A glutamate stands out on the helical face of the target, phosphocarrier protein NPr from Enterobacterales: it is an acid set among leucines, alanines and an isoleucine. The binder facing it is a nanobody. Every structure and outcome here is computed, so any effect on binding is a prediction, not a measurement.

Target sequence: MIKETLTLNNKTGLHARPASAIAKIVGKCQSKVEFISRDKVIKGKSVIGLMTAGITGGAKVEVICEGTDEEAVFLEIKALFNAGFGEE

Starting nanobody: EVQLVESGGGLVQAGGSLRLSCAASGSIFSSFFARWYRQAPGKQRELVASILDTGITVYVDSVKGRFTISRDNAENTLYLQMNSLKPEDTAVYYCWDLLLFFPFEDYWGQGTQVTVSS

The predicted pose of the binder on its target:
């Protein structure tokens, strides 16, 4: 199990485009992936859940990954957060 | 449009080696990351390895120390070097890439068969 806090490095937050990217990554992995923001647990393959979590640009979000591919999934999500999903 | 074509599969004896290639049109292997997957008969497609734009590589435990993922940005090609092959590595191998441009789509190749005989 990996449990780490990431910072979302974009101005626009976790809107439909970043949420869809996360859901595609998570949906093609065997690991269970969850995000925690302000005491809410969000399933990583839920586009609607991610969008409605109120995660704004610069937010710190806890990511929990557990499964046989947990390290790959976590590092990919971390890379996207650090790059701001290619957004300002 | 992005197209992925895997090649390099074949029949090999246990203990042998193969190098898989995934050629891409467009620019996908210069983005964030790419993956190799495999699917054995009757099983779900499973992740094998991932390589990030930073050069960091990640492997599932069953292939660590035997497989090496790499890419050549100049040739826009993803590779999987498979050494010390075992019969349980028998599967169709797929490359996968996620582009974060428009449209926001992920892409699969058609797959290449790897068969490891004892």
């Amino acid at each position: 199990m990996i449990k780490e806090t990431l910072t979302l490095n974009n101005k626009t937050g976790l809107h439909a485009r970043p949420a869809s990217a996360i859901a595609k990554i998570v949906g093609k992995c065997q690991s269970k992936v969850e995000f925690i923001s302000r005491d809410k647990v969000i399933k990583g393959k839920s586009v609607i859940g991610l969008m409605t979590a109120g995660i704004t640009g610069g937010a710190k979000v806890e990511v929990i990954c557990e499964g046989t591919d947990e390290e790959a999934v976590f590092l990919e999500i971390k890379a996207l957060f650090n790059a701001g999903f290619g957004e300002e | 449009e992005v197209q992925l074509v895997e090649s390099g599969g074949g029949l090999v004896q246990a203990g042998g080696s193969l190098r898989l290639s995934c050629a891409a049109s467009g620019s996908i292997f210069s983005s964030f990351f790419a993956r190799w997957y495999r699917q054995a008969p009757g099983k779900q497609r499973e992740l094998v390895a991932s390589i990030l734009d930073t050069g960091i590589t990640v492997y599932v435990d069953s292939v660590k120390g035997r497989f090496t993922i790499s890419r050549d940005n100049a040739e826009n090609t993803l590779y999987l070097q498979m050494n010390s092959l075992k019969p349980e590595d028998t599967a169709v191998y797929y490359c996968w890439d996620l582009l974060l441009f428009f449209p926001f789509e992920d892409y699969w190749g058609q797959g290449t068969q790897v068969t490891v005989s004892s």

Numbering runs sequentially along each chain, without an antibody scheme. The glutamate is NPr E76. Each mutant is built on the parent sequence, the best design so far, and compared with it.

V58→A shortens a CDR2 side chain resting on target E71 and A72. The mutant is far superior by the score and becomes the parent. Alanine keeps both contacts, and binder V60 now meets target D69. The smaller side chain probably lets this edge of the nanobody settle closer.

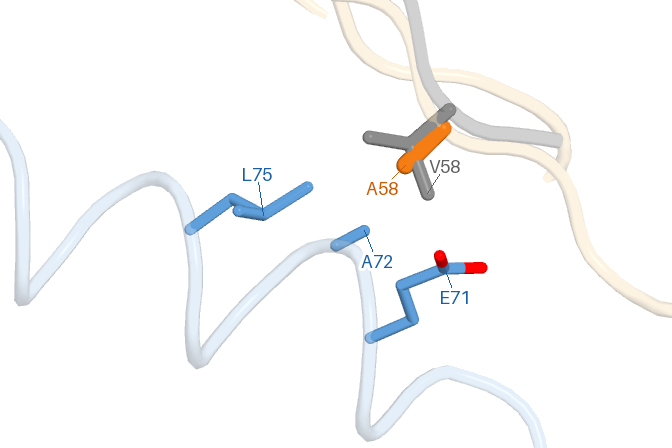
V58→A beside target E71, A72 and L75, with the old side chain gray, the new one orange and the target blue. These views use one predicted model apiece and draw its polar contacts as dashes; the text goes by what most predictions agree on, which may be fewer bonds.

F32→L replaces a CDR1 ring lying against target L80 and A83. The score is about level, and the parent stays. Leucine holds L80 and trades A83 for A79, so this nonpolar patch does not seem to need an aromatic partner.

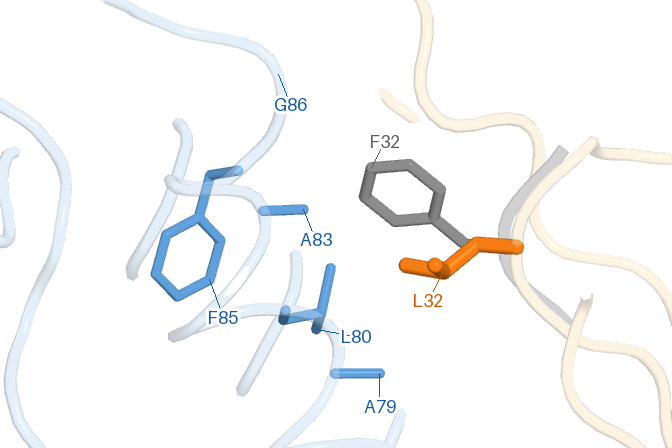
F32→L near target A79, L80, A83 and F85.

L98→E and D106→N come together in CDR3, where L98 leans on target K24 and I25 and D106 forms salt bridges with target K24 and K28. By the score, the pair is inferior. The nanobody binds in a different pose, with E98 against K28 and N106 lacking a steady partner. Losing either the hydrophobic contact or the salt bridges could be responsible.

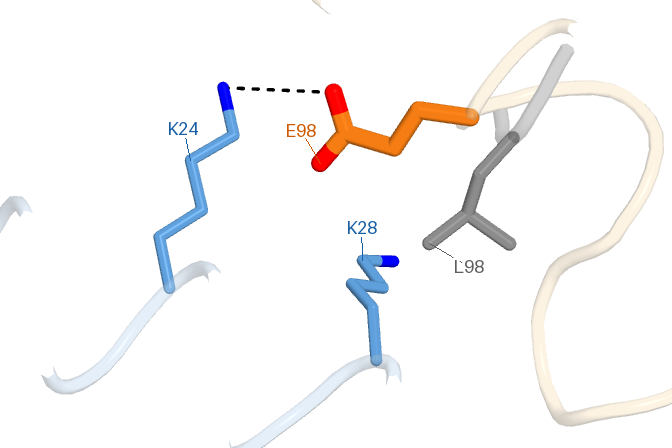
L98→E near target K24 and K28, with the old binder laid onto the new pose.

R35→H in CDR1 is paired with I56→F in CDR2. The arginine hydrogen-bonds to the backbone of target I25 and K28 and pairs with E76, while I56 only grazes target L75. This mutant is far inferior by the score, and no reliable pose emerges. Histidine, shorter and mostly neutral, is unlikely to reproduce the arginine's network, though F56 may contribute.

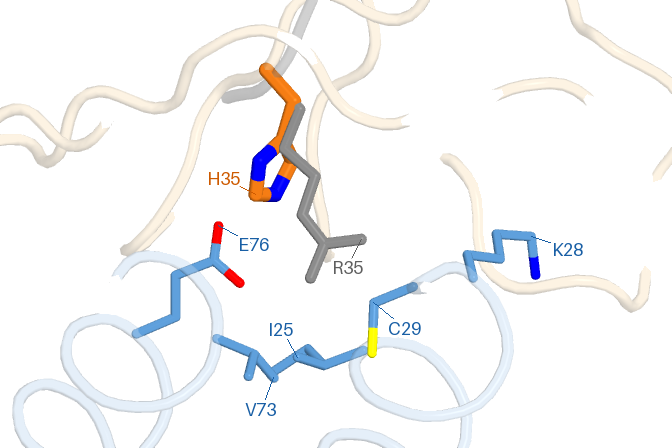
R35→H laid onto the parent's pose, near target I25, K28 and E76.

P103→L changes a CDR3 proline with no steady target contact. The result is inferior by the score. Leucine finds no partner either, and binder W96 and W108 both lose target K28. Perhaps the proline helps hold this loop's shape.

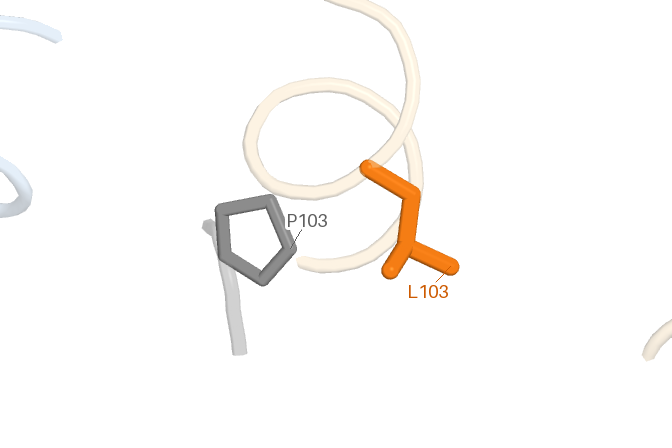
P103→L, with the old binder laid onto the new pose and no target residue close enough to draw.

F33→Q puts an amide in place of the CDR1 ring that covers target I25, E76 and L80. The score marks it as far inferior. Glutamine hydrogen-bonds to E76, but in a different pose. One polar bond apparently cannot replace the nonpolar packing.

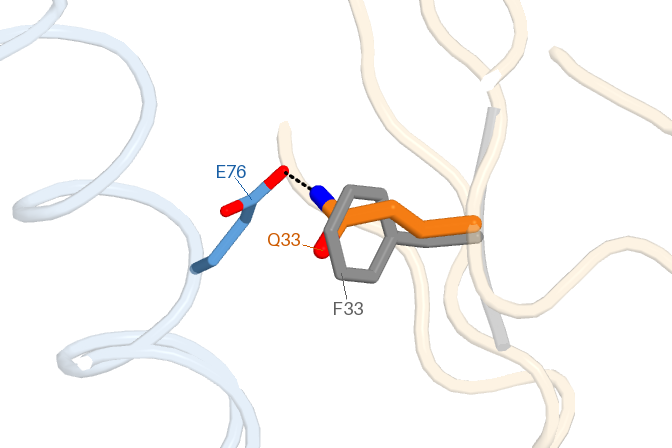
F33→Q beside target E76, with the old binder laid onto the new pose.

R35→H returns with F102→Y, altering both the arginine that links target I25, K28 and E76 and a CDR3 ring that brushes target R17. The combination is far inferior by the score. Its placement is uncertain, and suspicion falls on H35, shared with the earlier pair, without proving it the cause.

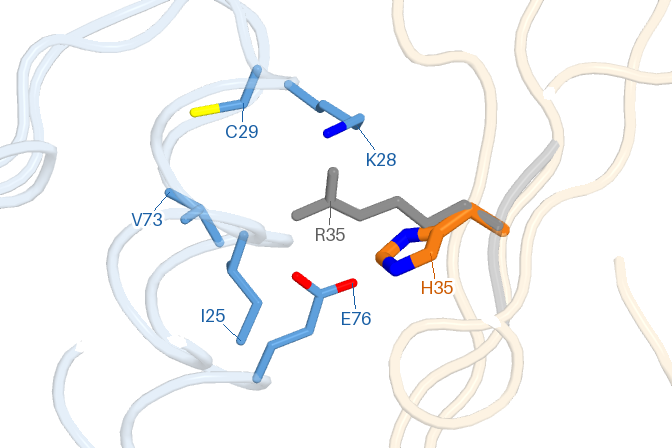
R35→H on the parent's pose, among target I25, K28, C29, V73 and E76.

F33→Y and F102→Y add a hydroxyl to each of two rings, one packed on target I25, E76 and L80, the other at the fringe of R17. Far inferior by the score, this mutant has no dependable pose. Position 33 may lack room for a hydroxyl, but Y102 has now appeared in two such outcomes and cannot be cleared.

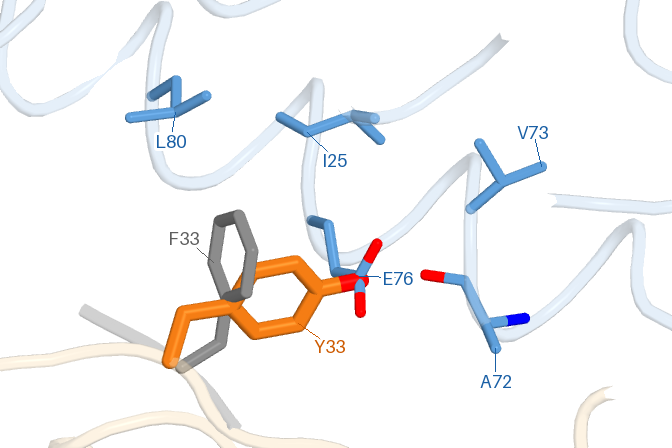
F33→Y laid onto the parent's pose, near target I25, E76 and L80.

R35→I and D106→S remove the binder's charged partners for target E76 and for target K24 and K28. The score is far inferior to the parent's, and the model cannot place the nanobody with confidence. Neither new residue can form a salt bridge, a plausible explanation, although their effects are not separable.

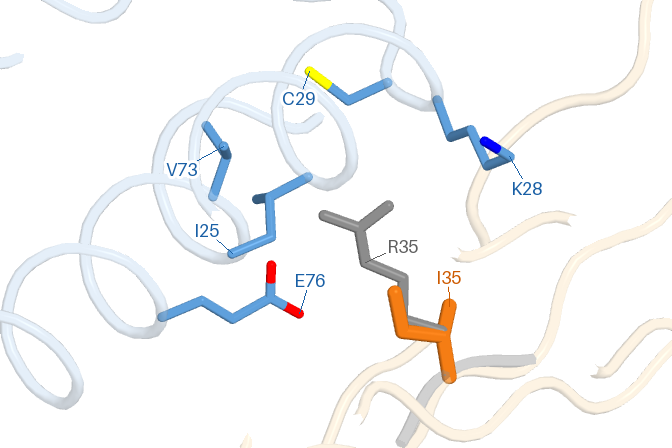
R35→I laid onto the parent's pose, near target I25, K28 and E76.

F32→L and F33→L replace adjacent CDR1 rings, the first on target L80 and A83, the second on I25, E76 and L80. This pair is superior by the score and is carried forward. L32 keeps L80, while L33 keeps I25 and E76. Binder R35 and S50 gain packing on target I25 and E76 respectively, and binder Q44 hydrogen-bonds to target Q30, though CDR2 gives up contacts with target E71 and L75. Since F32→L alone was neutral, the gain likely involves L33, whose smaller nonpolar side chain may let its neighbors approach.

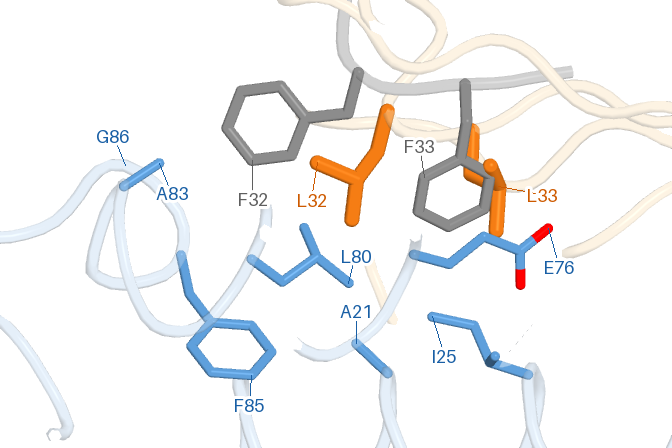
F32→L and F33→L near target I25, E76, L80 and A83.

L100→P and P103→L move the proline within CDR3. In the current parent, the backbone of L100 hydrogen-bonds to target R17, and P103 rests against that arginine. The swap proves superior by the score and becomes the parent. P100 retains the bond, binder F102 adds another through its backbone, and L103 lies on target A16 and R17. Binder W96 and F104 also reach target I25 and A21, while contacts with target S20 and A79 lapse. P103→L alone was inferior earlier, so its effect seems to depend on context, perhaps on P100 shaping the loop.

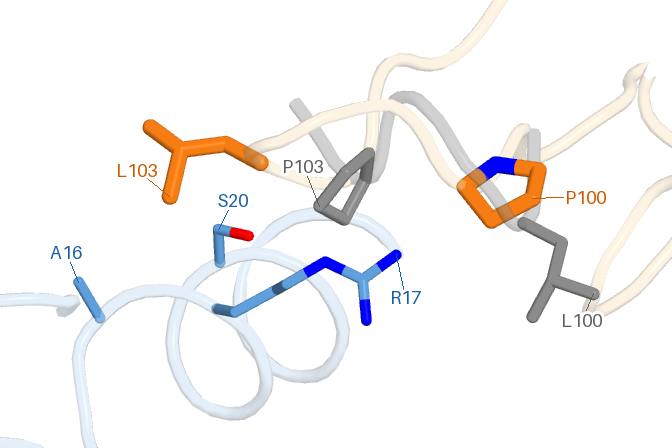
L100→P and P103→L beside target A16, R17 and S20.

W96→E and F101→Y alter two CDR3 rings, one spanning target I25 and K28, the other just reaching R17. By the score the mutant is far inferior. E96 forms a salt bridge with K28 and Y101 leans on R17, but the pose shifts: binder Y37 loses its packing on K28, and binder L98 leaves target A21 and I25. The new ion pair probably cannot repay the loss of tryptophan's broad surface, though Y101 is not tested alone.

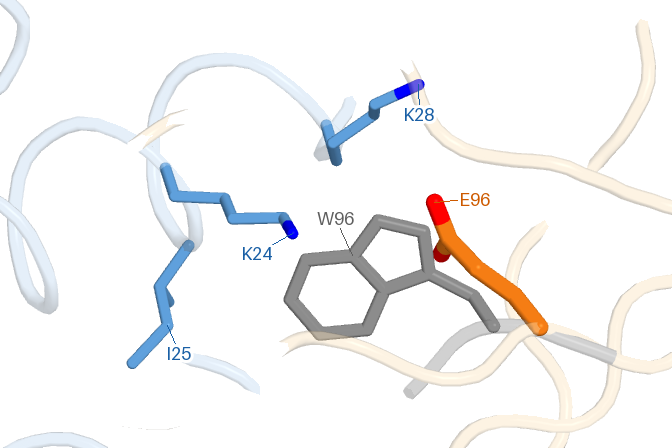
W96→E near target K24, I25 and K28.

F101→R puts a positive charge in place of the ring that skims target R17. The score hardly moves, and the parent stands. Arginine makes no lasting contact, which suggests that this position contributes little.

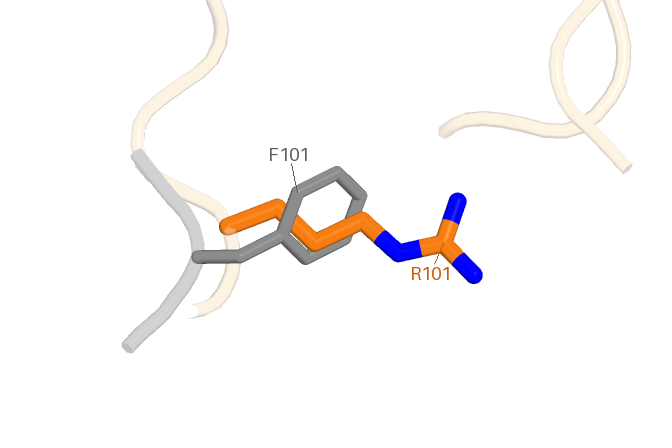
F101→R, with no target residue close enough to draw.

Y59→F removes a CDR2 hydroxyl from a residue at the margin of target A72, and D106→E lengthens the acid that touches target K24 and pairs with K28. The two are on a par with the parent, which is retained. F59 stays marginal and E106 keeps the K28 salt bridge, so either acid seems to serve.

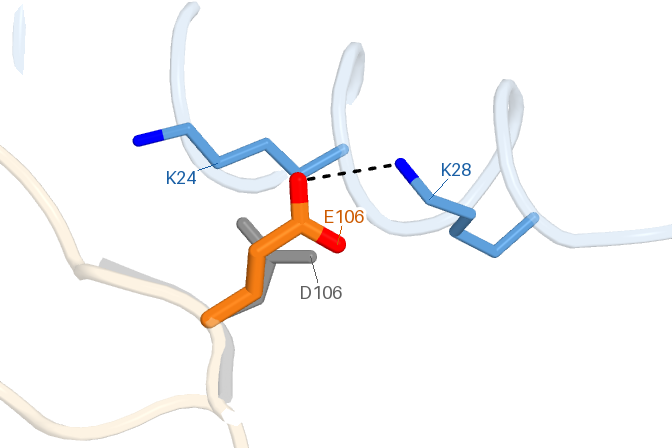
D106→E beside target K24 and K28.

E105→H replaces a CDR3 acid in faint contact with target K24. The score is essentially unchanged, and so the parent is kept. Histidine is just as peripheral, and a new contact between binder I56 and target A79 brings no evident benefit.

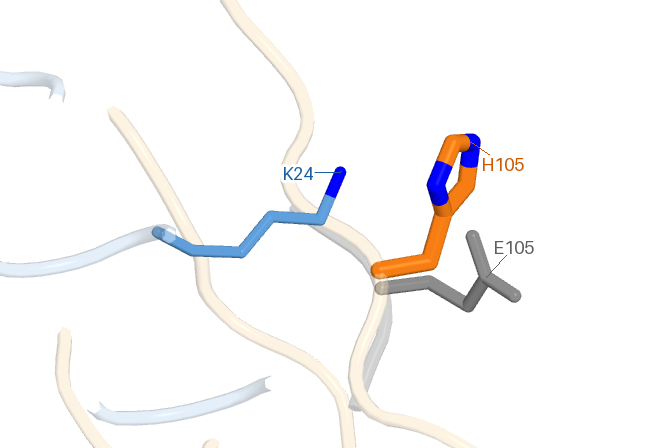
E105→H near target K24.

A58→F enlarges the residue against target A72 and L75, while F101→L replaces the ring at the edge of R17. Together they are inferior by the score. F58 adds E76 and the backbone of L101 bonds to R17, but binder L52 loses target A79 and binder V60 loses target D69. That last contact arrived with alanine at 58, suggesting that the ring props this edge away, although L101 could also play a part.

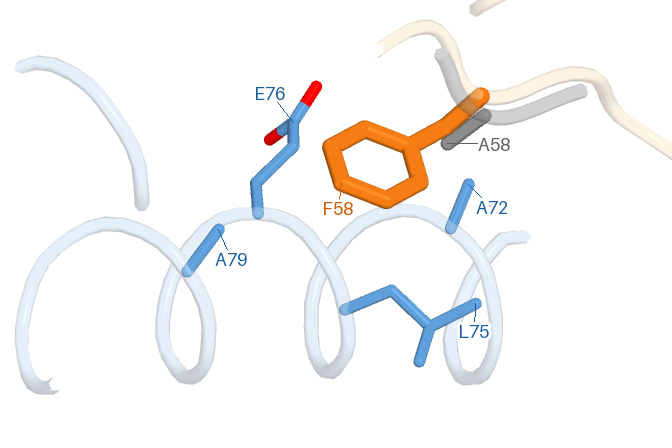
A58→F against target A72, L75, E76 and A79.

Y59→V and P100→D change a residue that grazes target A72 and the proline whose backbone bonds to R17. The mutant roughly ties with the parent and is not adopted. V59 has no steady contact. D100 forms a salt bridge with R17, possibly offset as binder Q44 and A58 lose target Q30 and L75. Proline at 100 is evidently not the only workable partner for L103.

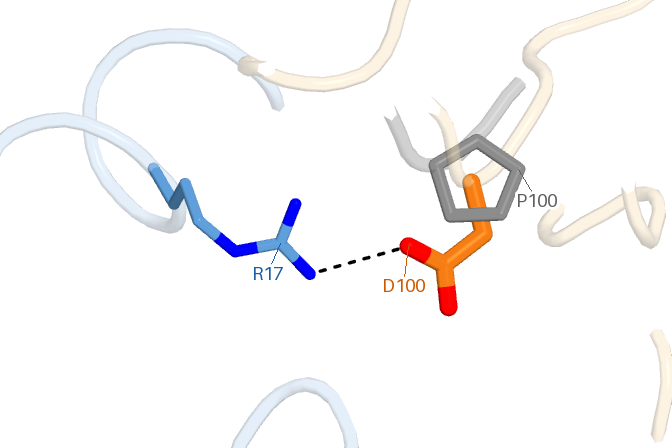
P100→D beside target R17.

The best design overall carries F32→L, F33→L, V58→A, L100→P and P103→L. It is far superior to the start by the score, and its predicted interface is confident.

Final nanobody: EVQLVESGGGLVQAGGSLRLSCAASGSIFSSLLARWYRQAPGKQRELVASILDTGITAYVDSVKGRFTISRDNAENTLYLQMNSLKPEDTAVYYCWDLLPFFLFEDYWGQGTQVTVSS

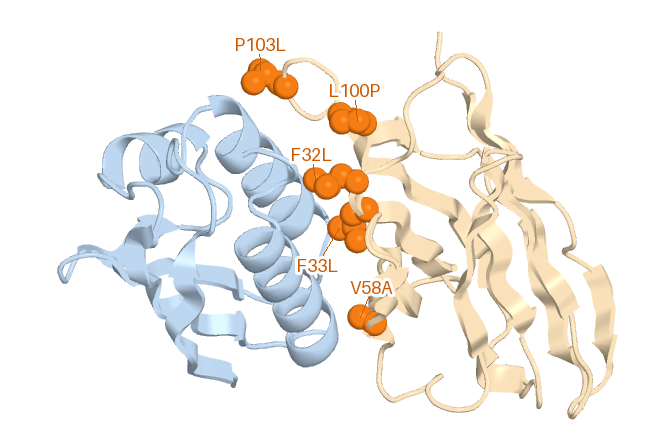
The final complex, with the target pale blue, the binder pale orange and the side chains that differ from the start as orange spheres.

Against this face of NPr, the predictions favor a few well-placed charges amid close nonpolar packing. Binder R35 links target E76 to the backbone of I25 and K28, and every mutant lacking it, each with a second substitution, loses a reliable pose. Beside it, position 33 suits a hydrophobic side chain, with leucines at 32 and 33 the best combination tried. Target A72 and L75 favor a small residue at binder 58.

Along target A21, K24, I25 and K28, the models favor nonpolar cover from binder W96 and L98, with an acid at 106 to meet K28. Target R17 is served by CDR3 backbone hydrogen bonds and packing from binder L103 and F104, while binder positions 59, 101 and 105 appear tolerant. The predictions argue against a polar residue at 33, bulk at 58, and giving up hydrophobic packing at 96 or 98 for an extra charge.